The target was the UPF0178 protein GGQ92_000347 from Gracilibacillus halotolerans.

Target sequence: MMRIFIDADACPVTDIIVEEAGKVNLHVFLVRSYAHYSTYLYPEHVTTQYIDTGNDAVDYAIVRQIWPHDLVVTQDYGLAALCLAKKTIVLHHLGYQFKQDNIDSKLMDRHLHAKARKAGKRTKGPKKFTQEQKETFRKRLRSLLYSG

Starting minibinder sequence: SVDAEFEAYFNAFMAFLDDELDPYFDDLDGADDEGDDDDDDEAFERLFEQYSQAWQDFARFLRRVRA

Structure prediction before any mutation:
């Protein structure tokens, strides 16, 4: 049975994940540092794991406990890469699935964007995370949860 | 132990990202360098090879301990 792990310190779609997982009776682990302590009460299918603050402590806790075919939600490419090595499914909050070769492409894009900025070329500004992008994530999440 | 080895591989990978790869991007963003774009490409290529090797080392470790 698939379990869902959320890198909760920087996840803008936690409510969507909790909602959709509940519809299909999947358990969610919210992995969070004490620096982001919250008094919010989640439903019974959600377990919050508080990790002492420390460099990469949340990442270590996730990578240590996941199994093949678990789902991990994170925006951090370093965590995503290690989770992929454990054969988990890794989803970004923008609705794309991490794969090793698109991590490679993302690093190359970052390099090319930095070179373009150095040369005075325009680069894209920060993207706003919109309701439309949240629905894109929801659709991708549902496809992963229902395909099993 | 397997637990100590797991932590060592995890820490080595994350240390490379934190100490080498991410600072490279930070330095590149701040550099006012009329230097050759080929030098930047070569530096990135070296770091990307190191990234790929570090990931493969971790993946190989995982295969070894699961067998």
């Amino acid at each position: 049975m698939m379990r869902i792990f959320i890198d909760a310190d920087a996840c803008p779609v936690t409510d969507i994940i909790v909602e959709e997982a509940g519809k299909v009776n999947l358990h969610v682990f919210l992995v969070r540092s004490y620096a982001h302590y919250s008094t919010y009460l989640y439903p019974e299918h959600v377990t919050t794991q508080y990790i002492d603050t420390g460099n990469d402590a949340v990442d270590y806790a996730i990578v240590r406990q996941i199994w093949p075919h678990d789902l991990v939600v994170t925006q951090d490419y370093g965590l995503a890469a290690l989770c992929l090595a454990k054969k988990t499914i890794v989803l970004h909050h923008l609705g794309y699935q991490f794969k090793q070769d698109n991590i490679d492409s993302k690093l190359m894009d970052r390099h090319l964007h930095a070179k373009a900025r150095k040369a005075g070329k325009r680069t894209k500004g920060p993207k706003k995370f919109t309701q439309e992008q949240k629905e894109t994530f929801r659709k991708r999440l549902r496809s992963l949860l229902y395909s099993g | 132990s397997v637990d100590a080895e797991f932590e060592a591989y995890f820490n080595a990978f994350m240390a490379f990202l934190d100490d080498e790869l991410d600072p490279y991007f930070d330095d590149l963003d701040g550099a006012d360098d009329e230097g050759d774009d080929d030098d930047d490409d070569e530096a990135f290529e070296r770091l990307f090879e190191q990234y790929s090797q570090a990931w493969q080392d971790f993946a190989r470790f995982l295969r070894r301990v699961r067998a």

All structures and effects on binding were computed rather than measured, so they are best read as informed guesses.

The first step, Trp55Gln in the binder's second helix, was predicted to bind far worse than the starting design, which remained the reference. Tryptophan had packed against the target's Ala81, Ala85 and Gln100, hydrogen bonding to Gln100 and the Ala81 backbone. Glutamine kept those bonds but packed only against Ala81, suggesting that the broad indole ring supplied something that hydrogen bonds alone could not.

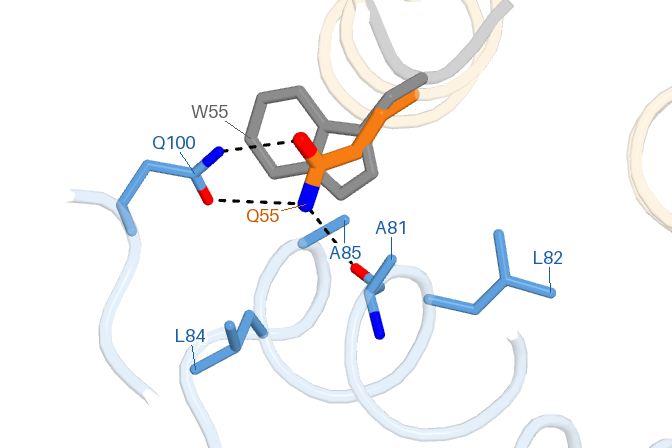
Trp55Gln, with the old side chain in gray, the new one in orange, and target residues including Ala81, Ala85 and Gln100 in blue. Only one of the repeated predictions is pictured each time, with dashes for its possible hydrogen bonds; only those that persist from model to model count as bonds in the text.

Leu17Phe, Leu21Ile, Asp29Phe and Trp55Val together gave a much poorer predicted binder. Phe17 kept contact with the target's Tyr77 and added Gly78, but Ile21 only grazed target Leu107, and Phe29 gave up a salt bridge to target Arg117. The short Val55 scarcely reached the target's Ala81 and Gln100. That fitted a need for bulk at position 55, although no single change could be blamed.

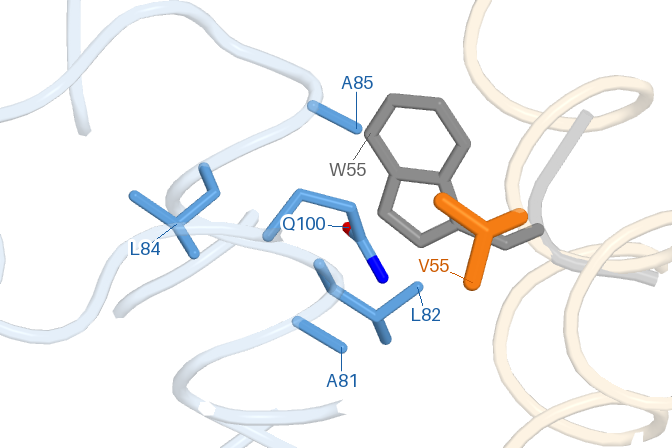
Trp55Val beside the target's Ala81, Ala85 and Gln100.

Pairing Leu21Asp with Tyr51Asn was predicted to weaken binding greatly, and the binder could not be placed reliably. In the reference, both original side chains lay against the target's Leu107, while Leu21 also met target Tyr77 and Tyr51 hydrogen bonded to target Gln100. Small polar replacements probably covered this largely nonpolar patch poorly.

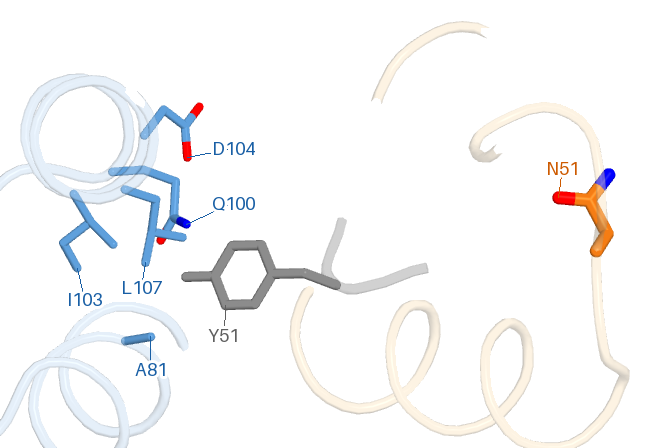
Tyr51Asn, overlaid on the reference pose, near the target's Gln100, Ile103 and Leu107.

Phe10Lys with Asp18Tyr was predicted to destabilize the complex severely, leaving its arrangement uncertain. Phe10, in the first helix, had nestled among the target's Asp56, Asp59, Tyr60 and Leu82. Lysine might seem suited to the aspartates, but it lacks a flat ring for packing. That loss may have outweighed any relief from removing the binder's Asp18, which sat close to the like-charged Asp56.

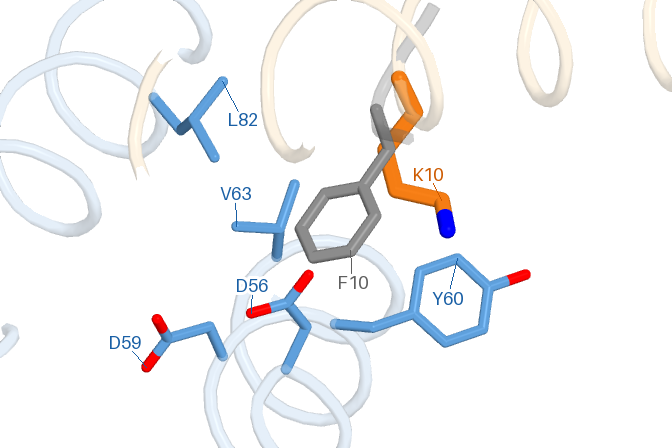
Phe10Lys among the target's Asp56, Asp59, Tyr60 and Leu82.

The next step combined Leu21Gly, Asp26Trp, Asp29Trp and Phe44Gln, and was predicted to bind far worse. No dependable complex emerged, so only the old contacts offered clues. The changes stripped away nonpolar side chains that had covered the target's Tyr77, Leu107, Met108 and His111. The tryptophans, replacing a faint contact with target Arg110 and the salt bridge to target Arg117, apparently could not compensate.

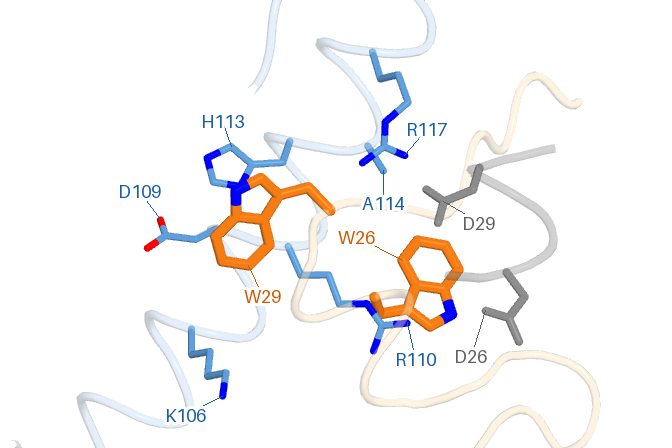
Asp26Trp and Asp29Trp, superimposed on the reference pose, with the target's Arg110, Ala114 and Arg117.

With Leu17Met and Phe44Trp, the design was predicted to bind about as well as the reference, and neither change was kept. Trp44 lay against the same target residues as phenylalanine had, Leu107, Met108 and His111, while Met17 touched the target's Tyr77 and Gly78. Elsewhere some packing was gained, but the binder's Asp22 and Asp41 lost their hydrogen bonds to Tyr77 and His111. Both changed positions seemed to tolerate another sizeable hydrophobic residue.

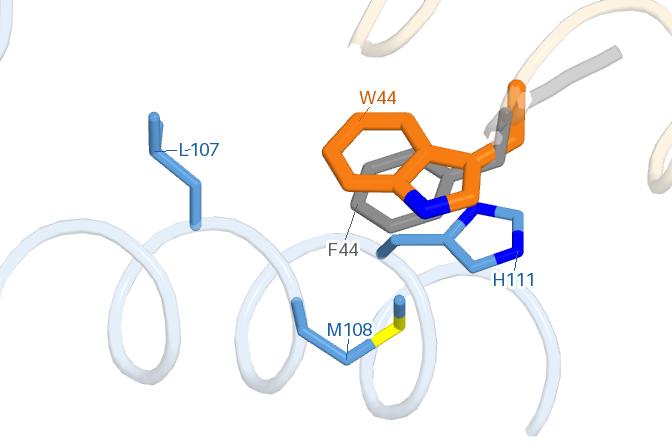
Phe44Trp alongside the target's Leu107, Met108 and His111.

A far poorer predicted binder, with no trustworthy placement, came from Leu17Ala, Leu21Ser, Tyr24Ile and Phe58Gly. The leucines had rested on the target's Tyr77, Tyr24 had hydrogen bonded to target His111, and Phe58 had covered target Leu82 and Ala85. Trimming them all probably removed packing along both binder helices, and glycine may also have loosened the second helix.

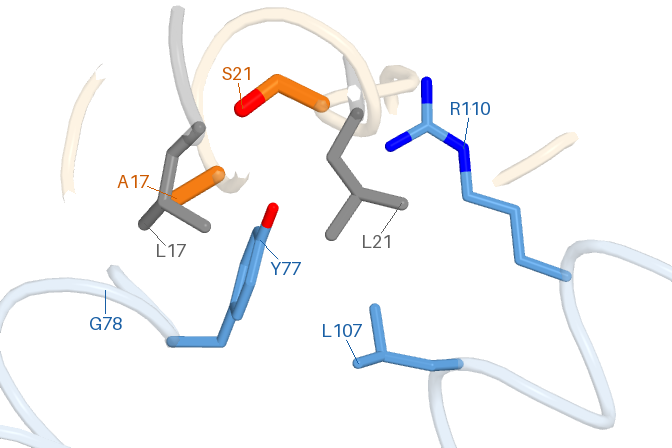
Leu17Ala and Leu21Ser, overlaid on the reference pose, near the target's Tyr77, Gly78 and Leu107.

Asp18Asn and Leu21Gln were together predicted to weaken binding sharply, and the new contacts could not be established. Asparagine removed the negative charge near the target's Asp56, which should have been harmless or helpful. Suspicion therefore fell on the polar glutamine, where leucine had packed against the target's Tyr77 and Leu107, though this change was not tested alone.

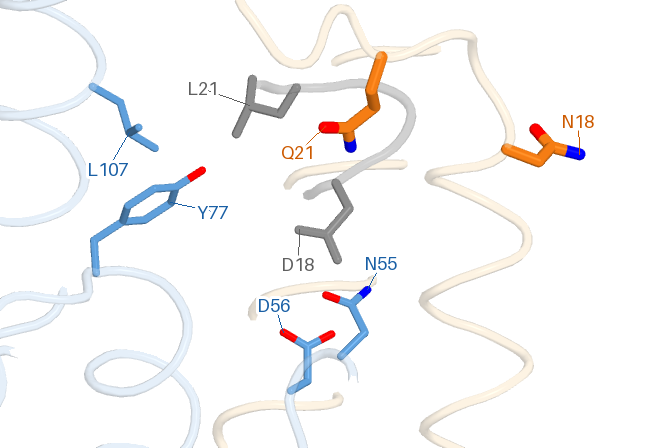
Asp18Asn and Leu21Gln, set onto the reference pose, with the target's Asp56, Tyr77 and Leu107.

Phe6Tyr on its own was predicted to bind much worse. The phenylalanine had fitted against the target's Tyr60, Val63 and Arg64, and tyrosine added only a hydroxyl. That group may have lacked room or a hydrogen-bonding partner, but the modelled complex was too uncertain to show why so small a change cost so much.

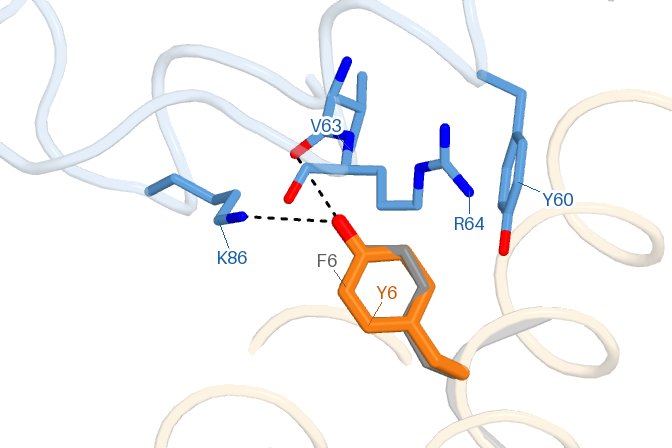
Phe6Tyr next to the target's Tyr60, Val63 and Arg64.

Asp18Arg with Leu28Val was predicted to strengthen binding, and this design became the reference. Arg18 formed a salt bridge with the target's Asp56, turning a likely repulsion into an attraction. Further along the first helix, Val28 kept leucine's contact with target Ala114 and added Lys115, while the binder's Leu21 lost its contact with target Tyr77. The charge reversal was the more obvious explanation, but the two changes were not separated.

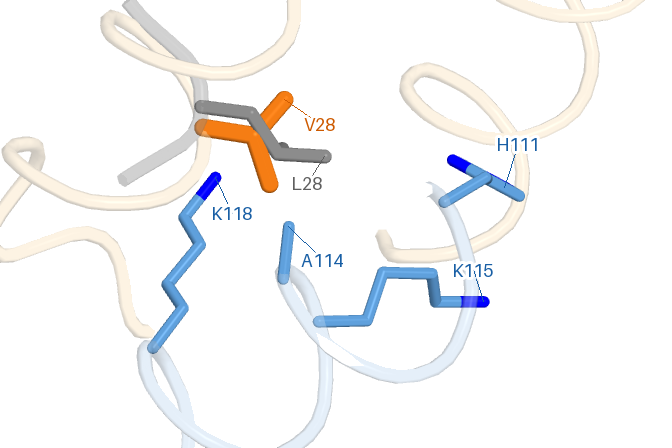
Leu28Val beside the target's His111, Ala114, Lys115 and Lys118.

On this new reference, Glu7Ile plus Met14Asp was predicted to destabilize the complex greatly, with no convincing binding arrangement. Glu7 had leaned on the target's Tyr60, and Met14 on its Asp56, Asp59 and Leu82. An aspartate at position 14 would have lost nonpolar packing and brought a negative charge to an already acidic patch, a plausible cause of the decline.

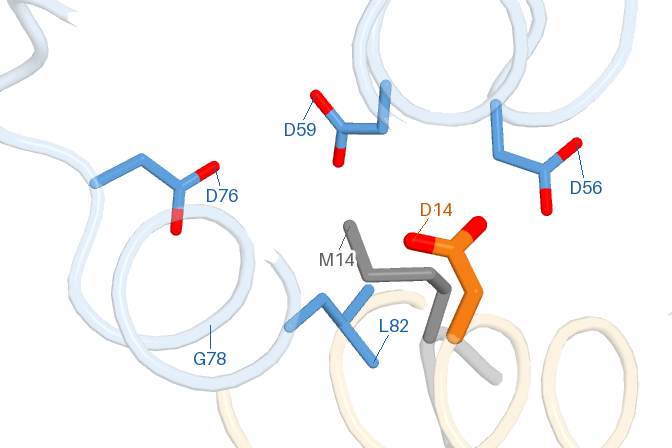
Met14Asp near the target's Asp56, Asp59 and Leu82.

Met14Tyr alone made a far poorer predicted binder, whose position on the target was unclear. Since tyrosine is uncharged, repulsion could not account for both results at this position. The space by the target's Asp56, Asp59 and Leu82 perhaps suited a slender, flexible, nonpolar chain better than either a short acid or a rigid ring.

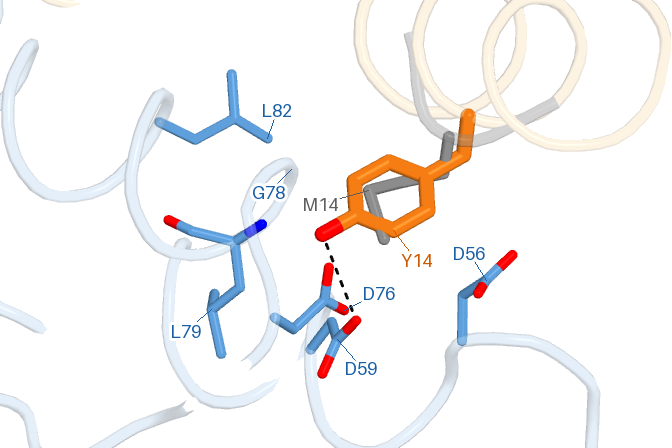
Met14Tyr among the target's Asp56, Asp59, Gly78 and Leu82.

Asp29Ala was predicted to stabilize the complex and was carried forward into the reference. It exchanged the salt bridge to the target's Arg117 for packing against target Ala114. Exposed salt bridges often contribute little because water competes for both charges. Alanine may have offered more through its small nonpolar contact and its preference for helices, while also thinning out a very acidic stretch of the binder.

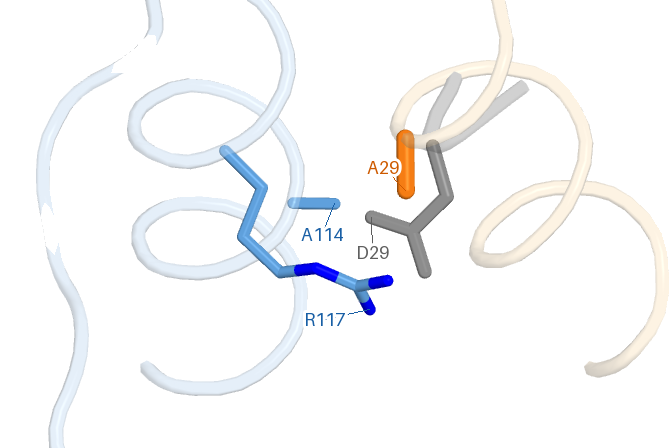
Asp29Ala with the target's Ala114 and Arg117.

A step combining Phe6Tyr, Asp32Thr, Phe44Val and Tyr51Glu was predicted to bind far worse and yielded no reliable interface. Phe6Tyr had already been damaging alone and might have sufficed here. The design also lost the rings of Phe44 and Tyr51, which had both lain against the target's Leu107. Asp32, in the binder's loop, had made no consistent contact with the target.

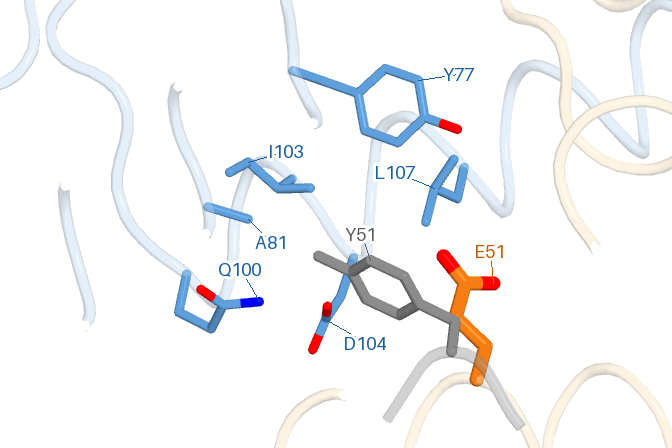
Tyr51Glu, superimposed on the reference pose, near the target's Gln100, Asp104 and Leu107.

Leu17Val was predicted to weaken binding substantially. Leucine had packed against the target's Tyr77, whereas valine only brushed the neighbouring Gly78. Despite some new packing elsewhere, the binder's Asp22 lost its hydrogen bond and packing with Tyr77, and its Tyr51 lost the hydrogen bond to target Gln100. As methionine had been tolerated earlier, position 17 appeared to need reach as well as hydrophobicity.

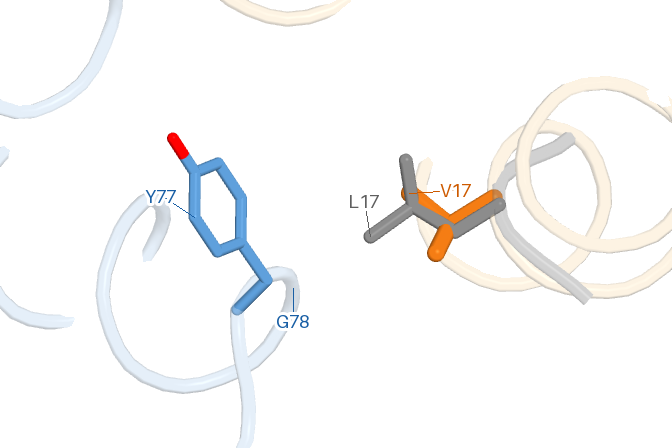
Leu17Val beside the target's Tyr77 and Gly78.

Phe13Asn together with Ala29Trp produced a much poorer predicted binder that could not be positioned with confidence. Phe13 had covered the target's Gly78, Ala81 and Leu82, a nonpolar surface probably ill matched to a small amide. Tryptophan may also have been too bulky where alanine had met target Ala114, so either change could have been responsible.

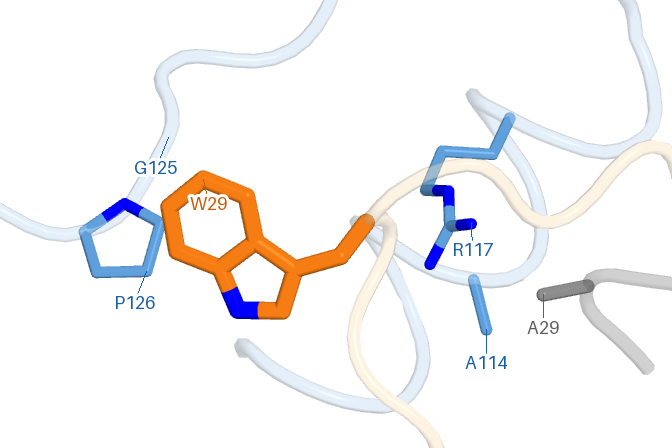
Ala29Trp, overlaid on the reference pose, near the target's Ala114, Arg117 and Pro126.

The design carrying Asp3Glu, Glu7Arg, Tyr24His and Ser52His was predicted to bind better and became the reference. His52 hydrogen bonded to the target's Asp104, where serine had made no lasting contact. His24 preserved tyrosine's packing and hydrogen bond with target His111. Like the residues they replaced, Arg7 rested on target Tyr60 and Glu3 only skimmed it. The binder's Trp55 lost its hydrogen bond to target Gln100 but stayed packed against it. The new bond from His52 was the most visible gain, although its share of the improvement was not isolated.

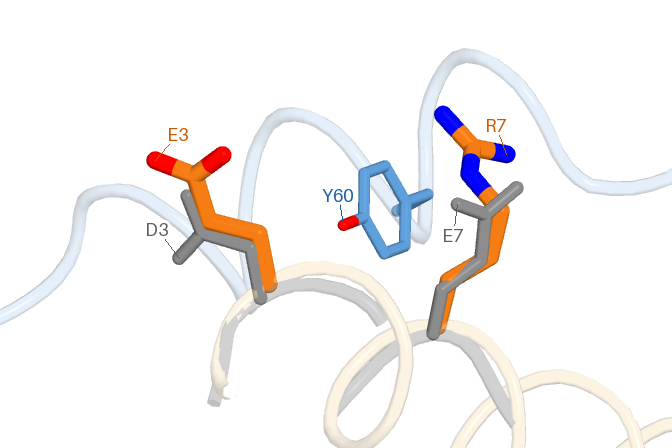
Asp3Glu and Glu7Arg with the target's Tyr60.

This last reference was the best design overall and a far better predicted binder than the start, with a confidently modelled interface. It carried Asp3Glu, Glu7Arg, Asp18Arg, Tyr24His, Leu28Val, Asp29Ala and Ser52His.

Final sequence: SVEAEFRAYFNAFMAFLRDELDPHFDDVAGADDEGDDDDDDEAFERLFEQYHQAWQDFARFLRRVRA

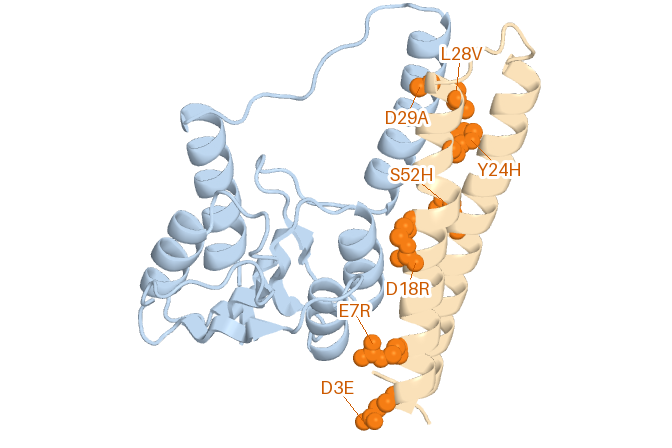
The whole final complex, with the target in pale blue, the binder in pale orange and the side chains that differ from the start as orange spheres.

Taken together, the predictions favored a binder with a long hydrophobic face spread across two helices. Its Phe6, Phe10, Phe13 and Phe58, with the flexible Met14, covered the target around Tyr60, Val63 and Leu82, while the large ring of Trp55 lay over target Ala81, Ala85 and Gln100. Position 17 needed a nonpolar chain long enough to reach target Tyr77, such as leucine or methionine. The binder's Leu21, Phe25, Phe44, Phe48 and Tyr51 gathered around target Leu107, with tryptophan also tolerated at position 44. Single changes supported the preferences at positions 6, 14, 17 and 55, whereas the others rested on contacts or combined changes.

Around that core, the predictions favored alanine over aspartate at binder position 29 and, as parts of combined changes, arginine at 18 facing target Asp56, valine at 28, and histidines at 24 and 52 bonding to target His111 and Asp104. The binder's aspartates at 22, 37, 40 and 41 paired with the target's Arg110, Lys115 and Lys118, though they were never varied. The predictions argued against shrinking the core side chains or making them polar, against tyrosine at positions 6 and 14, and probably against acidic residues near the target's Asp56 and Asp59.